A tyrosine on a helix near the C-terminus is the landmark of the binding site on the target, the YcgL domain-containing protein PMI1171 from Proteus mirabilis. Leucines and a methionine accompany it, while strands and loops add a second surface of mixed polar and hydrophobic character.

Target sequence: MKMICAIYRSTKRDQTYLYIEKKDDFSRIPEELLQSFGEPQFAMLLDLAQRQRLANADIEKVKQALTDQGFYLQVPPPVESMLNAYLDELKNSEKTE

Starting minibinder, 63 residues: SPEEEEELLEMVERLLRAALAELEAAAGEIKSDEELFEWMQRQDSLEALRRKAAEELRRRAAQ

Predicted starting complex, target first:
Amino acid sequence: MKMICAIYRSTKRDQTYLYIEKKDDFSRIPEELLQSFGEPQFAMLLDLAQRQRLANADIEKVKQALTDQGFYLQVPPPVESMLNAYLDELKNSEKTE
Amino acid sequence: SPEEEEELLEMVERLLRAALAELEAAAGEIKSDEELFEWMQRQDSLEALRRKAAEELRRRAAQ
């Protein structure tokens, strides 16, 4: 069993990705969202059926959104949260043993 | 203090540049579309952070 989605990177917004059901089919995406997203840059096809998790998204929410509305928009966390997490990683890696 | 904040930004920017270089060097180990997507997202994240740190450093230097 397969659940293939097409993933696009935003050319206008950093770290913003759009998952859709079928490559090149943006008919289910609200026009305001597409305008804000910018020109989509195709990244890949990905099979969600064989996965238990995604690195930066809740896979169950992605599957639900694709089923319910035909797309999922992944936005980045706040920059301050990302910076703090990176600093914490650095502090932990310096504490070796 | 402004001096402590500038030193932190310089350290962060330097470490992010090093992390980006390591990530680019690891690109040859990518074996699947999943790994490619994860690699791409991490590169985008580190570059966004590096850019913010560099912009803030330039802003402070222009004062």

No binding has been measured, and all structures and outcomes here are computed predictions.

At the outset, binder helix 1 lies against that tyrosine, Tyr86, and its neighbour Leu87. Helix 2 covers the target's strands at Ile7, Tyr17 and Met44, and forms salt bridges with target residues including Arg9, Asp14 and Arg51. Every mutation is made in the binder, on the running best.

After p.Asp44Trp and p.Lys52Leu in trial 1, the binder is predicted to bind more loosely. Its Asp44 had paired with target Arg9 and hydrogen-bonded to target Tyr17, while its Lys52 rested on target Val79. The variant cannot be placed reliably, perhaps because a bulky indole cannot replace the carboxylate, although either mutation may be responsible.

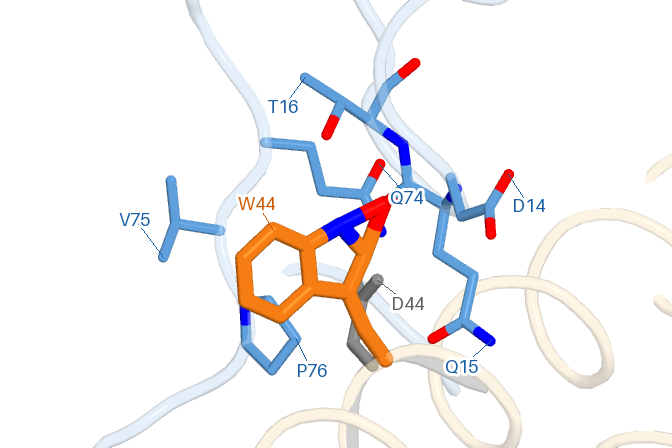
Binder p.Asp44Trp, with the old binder overlaid on the new pose, showing the old side chain in gray, the new in orange, and target residues including Asp14, Gln15 and Gln74 in blue. The close-ups each come from a single predicted structure, whose polar contacts are dashed; the description keeps to bonds found in a majority of the models.

If the binder takes on p.Leu15Ser and p.Phe37Leu in trial 2, its engagement is expected to be enhanced. Leu15 had offered target Tyr86 a backbone hydrogen bond; the serine hydrogen-bonds to it and also nestles against it and target Leu90. Binder Leu37 keeps target Ile7 and Met44 but gives up Tyr17 and Tyr19. Smaller side chains may let the helices settle more comfortably. Both mutations are carried forward, their separate contributions unknown.

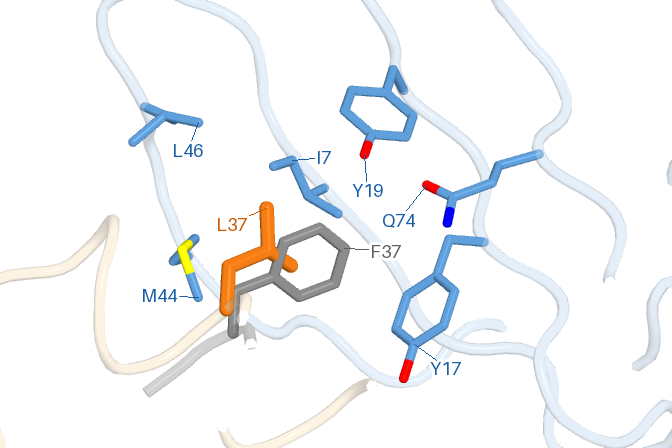
Binder p.Phe37Leu among target Ile7, Tyr17, Tyr19 and Met44.

Versus the running best, the p.Asp33Leu variant of trial 3 is predicted to be much the weaker binder. Binder Asp33 only grazes target Met44, Leu45 and Leu46, yet leucine leaves the binding mode uncertain. Such slight contacts do not explain the loss.

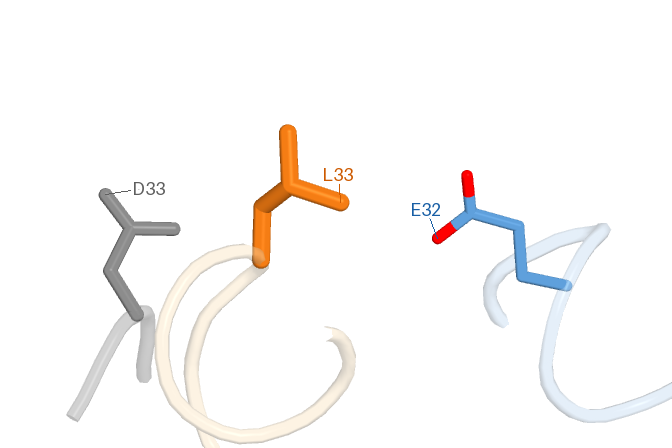
Binder p.Asp33Leu and target Glu32, with the old binder overlaid on the new pose.

After p.Asp33Glu and p.Arg51Met in trial 4, modelled binding is far looser. Glutamate keeps the charge at binder position 33, whereas methionine cannot reproduce the salt bridge from binder Arg51 to target Asp14. No dependable complex emerges, and since position 33 is already sensitive, the bridge alone cannot be blamed.

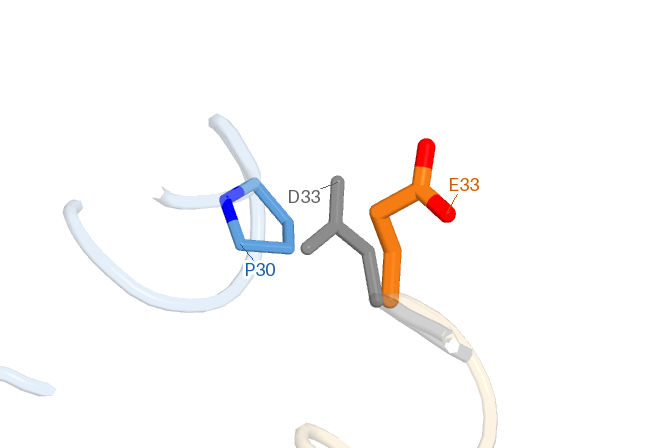
Binder p.Asp33Glu and target Pro30, with the old binder overlaid on the new pose.

With p.Ala19Tyr and p.Ser45His in trial 5, engagement is expected to be severely impaired. Binder Ala19 had brushed target Tyr86, and binder Ser45 target Gln15 and Met82. Rings in place of these small side chains may crowd the interface, which would account for the uncertain placement.

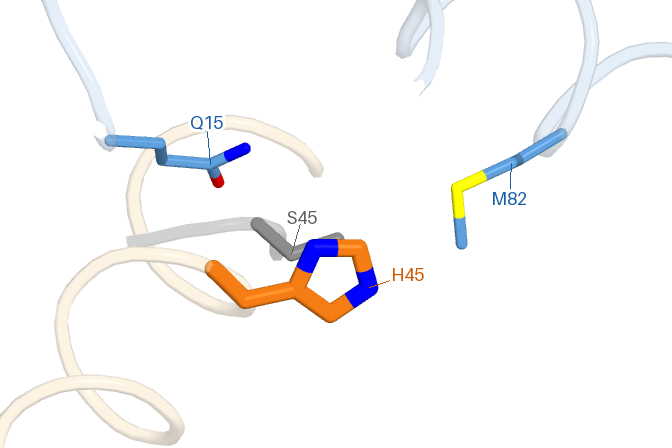
Binder p.Ser45His beside target Gln15 and Met82.

Against the running best, the variant with p.Ser15Met and p.Leu37Phe in trial 6 is computed to be far weaker. Binder Met15 loses the hydrogen bond to target Tyr86 and scarcely reaches it. The phenylalanine regains target Tyr17 and Tyr19, and binder Leu8 and Leu9 pick up target Lys91 and Leu87, respectively. Added contacts evidently need not make a better design.

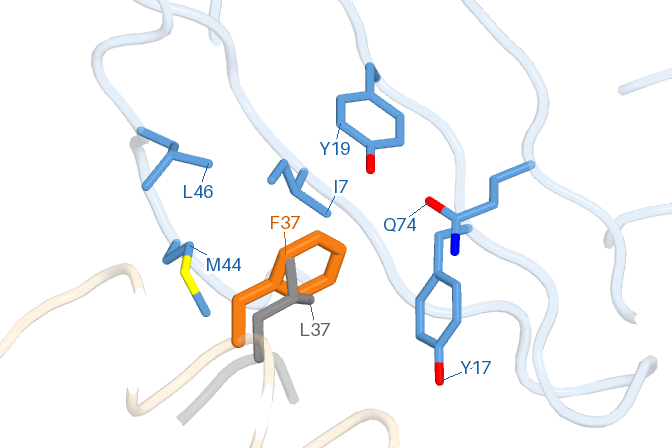
Binder p.Leu37Phe among target Ile7, Tyr17, Tyr19 and Met44.

After p.Ser15Glu and p.Leu37Ile in trial 7, the binder is predicted to hold more loosely. Its Glu15 merely skims target Tyr86, without the hydrogen bond, while its Ile37 meets target Ile7 and Met44 as leucine did. The cost may lie in the new acid or in isoleucine's different branching.

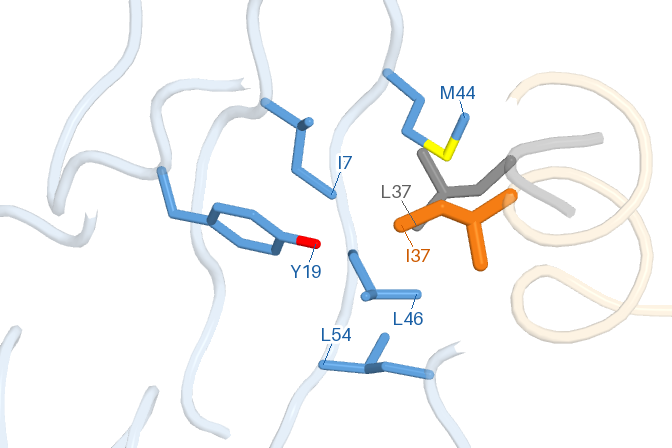
Binder p.Leu37Ile with target Ile7, Tyr19 and Met44.

If the binder acquires p.Ser15Leu and p.Gln41His in trial 8, its modelled engagement is greatly impaired. Its Ser15 had hydrogen-bonded to target Tyr86, and its Gln41 to target Asn56 and Gln74 while lying on Tyr17. The variant finds no convincing position. Because the starting design accommodates Leu15, suspicion falls on histidine as a poor stand-in for the flexible amide, though this is not isolated.

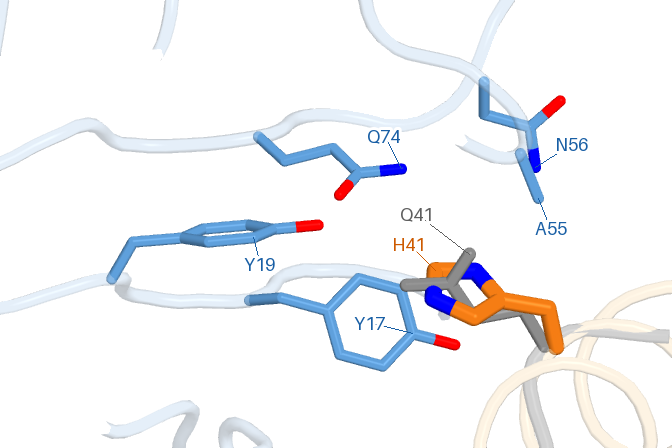
Binder p.Gln41His with target Tyr17, Asn56 and Gln74.

Versus the running best, the variant with p.Met11Arg and p.Leu49Ile in trial 9 is predicted to be the stronger binder. Where binder Met11 hardly reached target Leu90, arginine forms a salt bridge with target Glu94. Binder Ile49 retains target Met82 and Leu83 but leaves Tyr86. The new charge pair is a plausible cause, though not separately tested, and both mutations are kept.

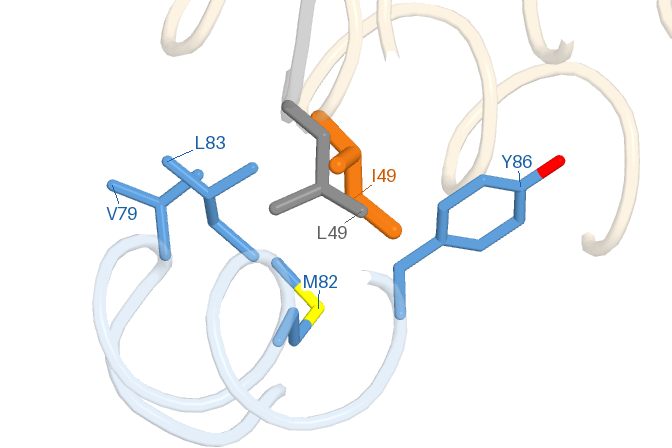
Binder p.Leu49Ile facing target Val79, Met82, Leu83 and Tyr86.

After p.Val12Ala alone in trial 10, computed binding is far tighter. Valine had touched target Tyr86 and Leu87; alanine keeps only Tyr86. Elsewhere, binder Leu8, Leu9 and Lys52 gain target Leu90, Leu87 and Leu83, respectively, while binder Ser15 loses target Leu90. Trimming a branched side chain may let the helices fit more closely, and alanine also favors helix formation. This variant becomes the running best.

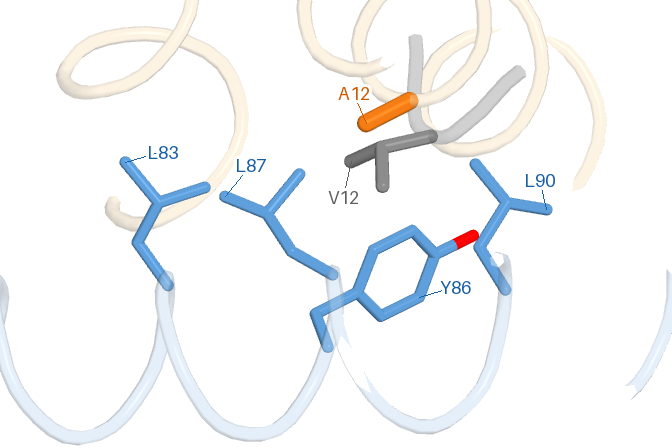
Binder p.Val12Ala facing target Leu83, Tyr86, Leu87 and Leu90.

With p.Arg11Glu and p.Ala61Lys in trial 11, engagement is expected to be roughly preserved. The salt bridge to target Glu94 gives way to two neighbouring negative charges, and binder position 61 makes no lasting contact in either form. This tolerance suggests that the bridge matters less than trial 9 implied. Neither mutation is kept.

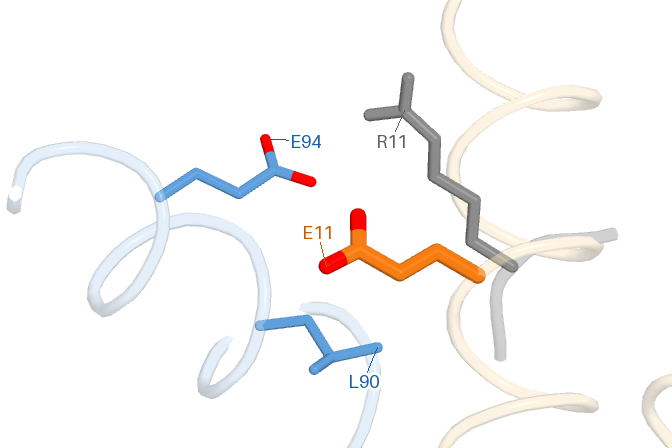
Binder p.Arg11Glu near target Leu90 and Glu94.

Compared with the running best, the p.Ser15Lys variant of trial 12 is predicted to bind about equally well. Lysine trades serine's contacts with target Tyr86 for packing against target Leu90, presumably through its long aliphatic stem. The hydrogen bond thus seems dispensable in this background, although the running best retains serine.

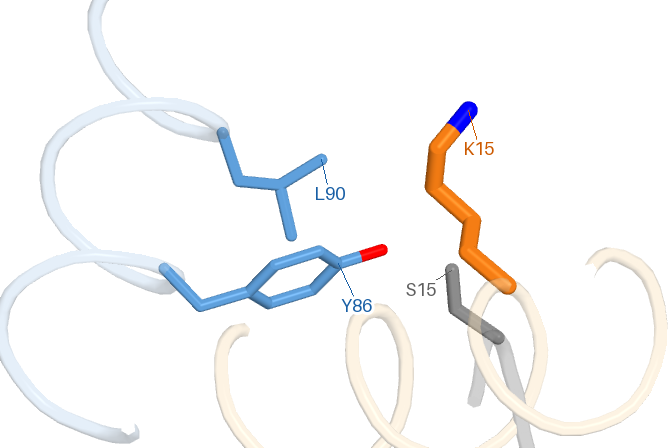
Binder p.Ser15Lys near target Tyr86 and Leu90.

After p.Leu8Val and p.Leu16Asn in trial 13, the binder is expected to bind far more loosely. Its Leu8 had spanned target Leu87, Leu90 and Lys91, and its Leu16 lay against target Tyr86. Shortening one and making the other polar probably erodes the hydrophobic face of helix 1, and no trustworthy arrangement remains.

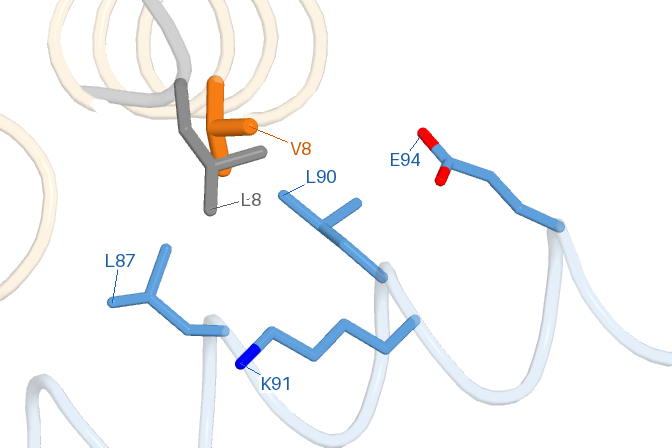
Binder p.Leu8Val with target Leu87, Leu90, Lys91 and Glu94.

If the binder takes on p.Glu34Gly and p.Ser45Lys in trial 14, predicted engagement is impaired. Glycine forfeits the salt bridge to target Arg51 and may loosen helix 2. Lysine exchanges serine's hydrogen bond to target Gln15 for packing against that residue and target Met82, while binder Ala48 loses its own contact with the glutamine. Either mutation could carry the cost.

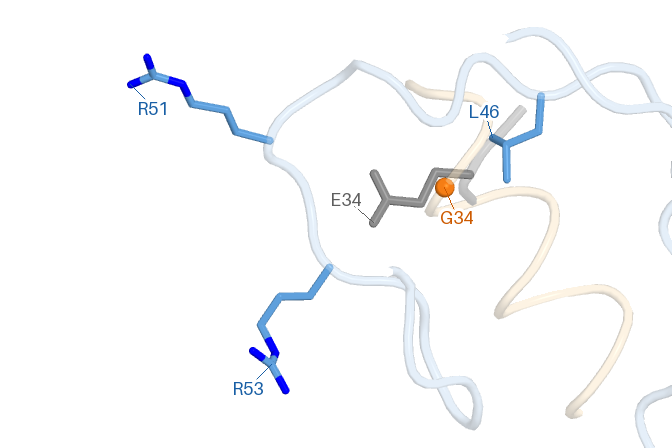
Binder p.Glu34Gly with target Leu46, Arg51 and Arg53.

Versus the running best, the p.Asp44Met variant of trial 15 is modelled as a far weaker binder. Methionine cannot supply aspartate's salt bridge to target Arg9 or match its hydrogen bond to target Tyr17, and the complex becomes ill-defined. Unlike trial 1, this isolates position 44, supporting its role as a polar anchor.

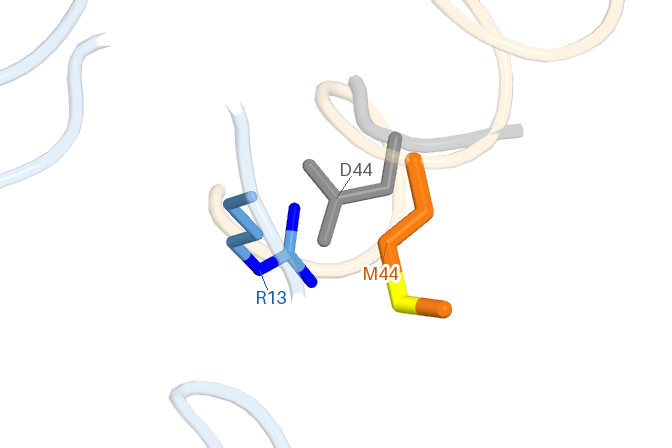
Binder p.Asp44Met and target Arg13, with the old binder overlaid on the new pose.

After p.Leu16Arg and p.Ser45Arg in trial 16, predicted binding is much looser. Long cationic side chains replace the leucine on target Tyr86 and the serine bonded to target Gln15, leaving no reliable placement. Bulk or charge may be at fault, consistent with earlier losses involving these positions, though neither is ever mutated alone.

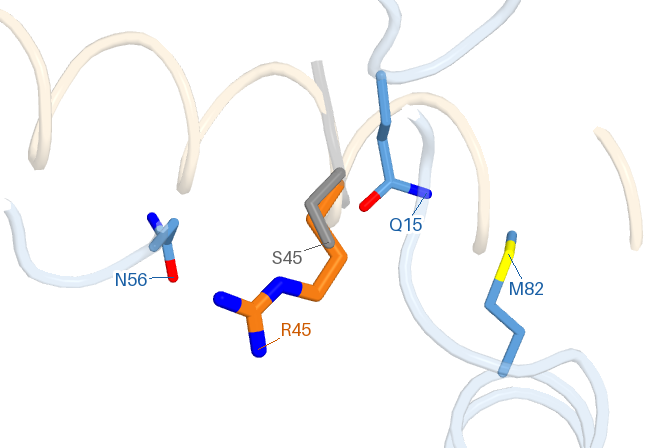
Binder p.Ser45Arg with target Gln15, Asn56 and Met82.

The best design overall comes from trial 10 and carries p.Met11Arg, p.Val12Ala, p.Leu15Ser, p.Phe37Leu and p.Leu49Ile. It is predicted to bind far better than the start, through a confidently modelled interface.

Final sequence: SPEEEEELLERAERSLRAALAELEAAAGEIKSDEELLEWMQRQDSLEAIRRKAAEELRRRAAQ

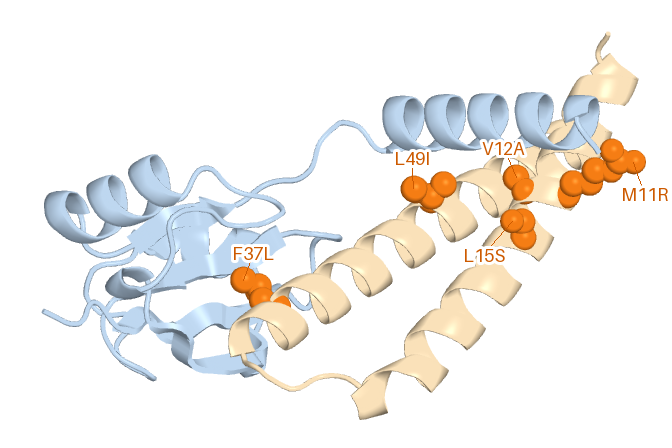
The final complex, with the target pale blue, the binder pale orange and side chains that differ from the start as orange spheres.

Against the target's helix, the predictions favor a close-fitting hydrophobic face: binder leucines at 8, 9 and 16, an aliphatic residue at 49 and, most clearly, a small alanine at 12 beside target Tyr86. Binder position 11 tolerates either charge, and 15 accepts serine or lysine.

Against the strands and loops, they favor binder Asp44 paired with target Arg9 and Tyr17, and retention of binder Asp33 despite its slight contacts. Less directly, paired mutations support leucine at 37, a hydrogen-bonding glutamine at 41, a small polar residue at 45, and binder Glu34 and Arg51 opposite target Arg51 and Asp14, respectively. They argue against hydrophobic replacements for either aspartate, polar residues at 16, and added bulk at 12, 19 or 45.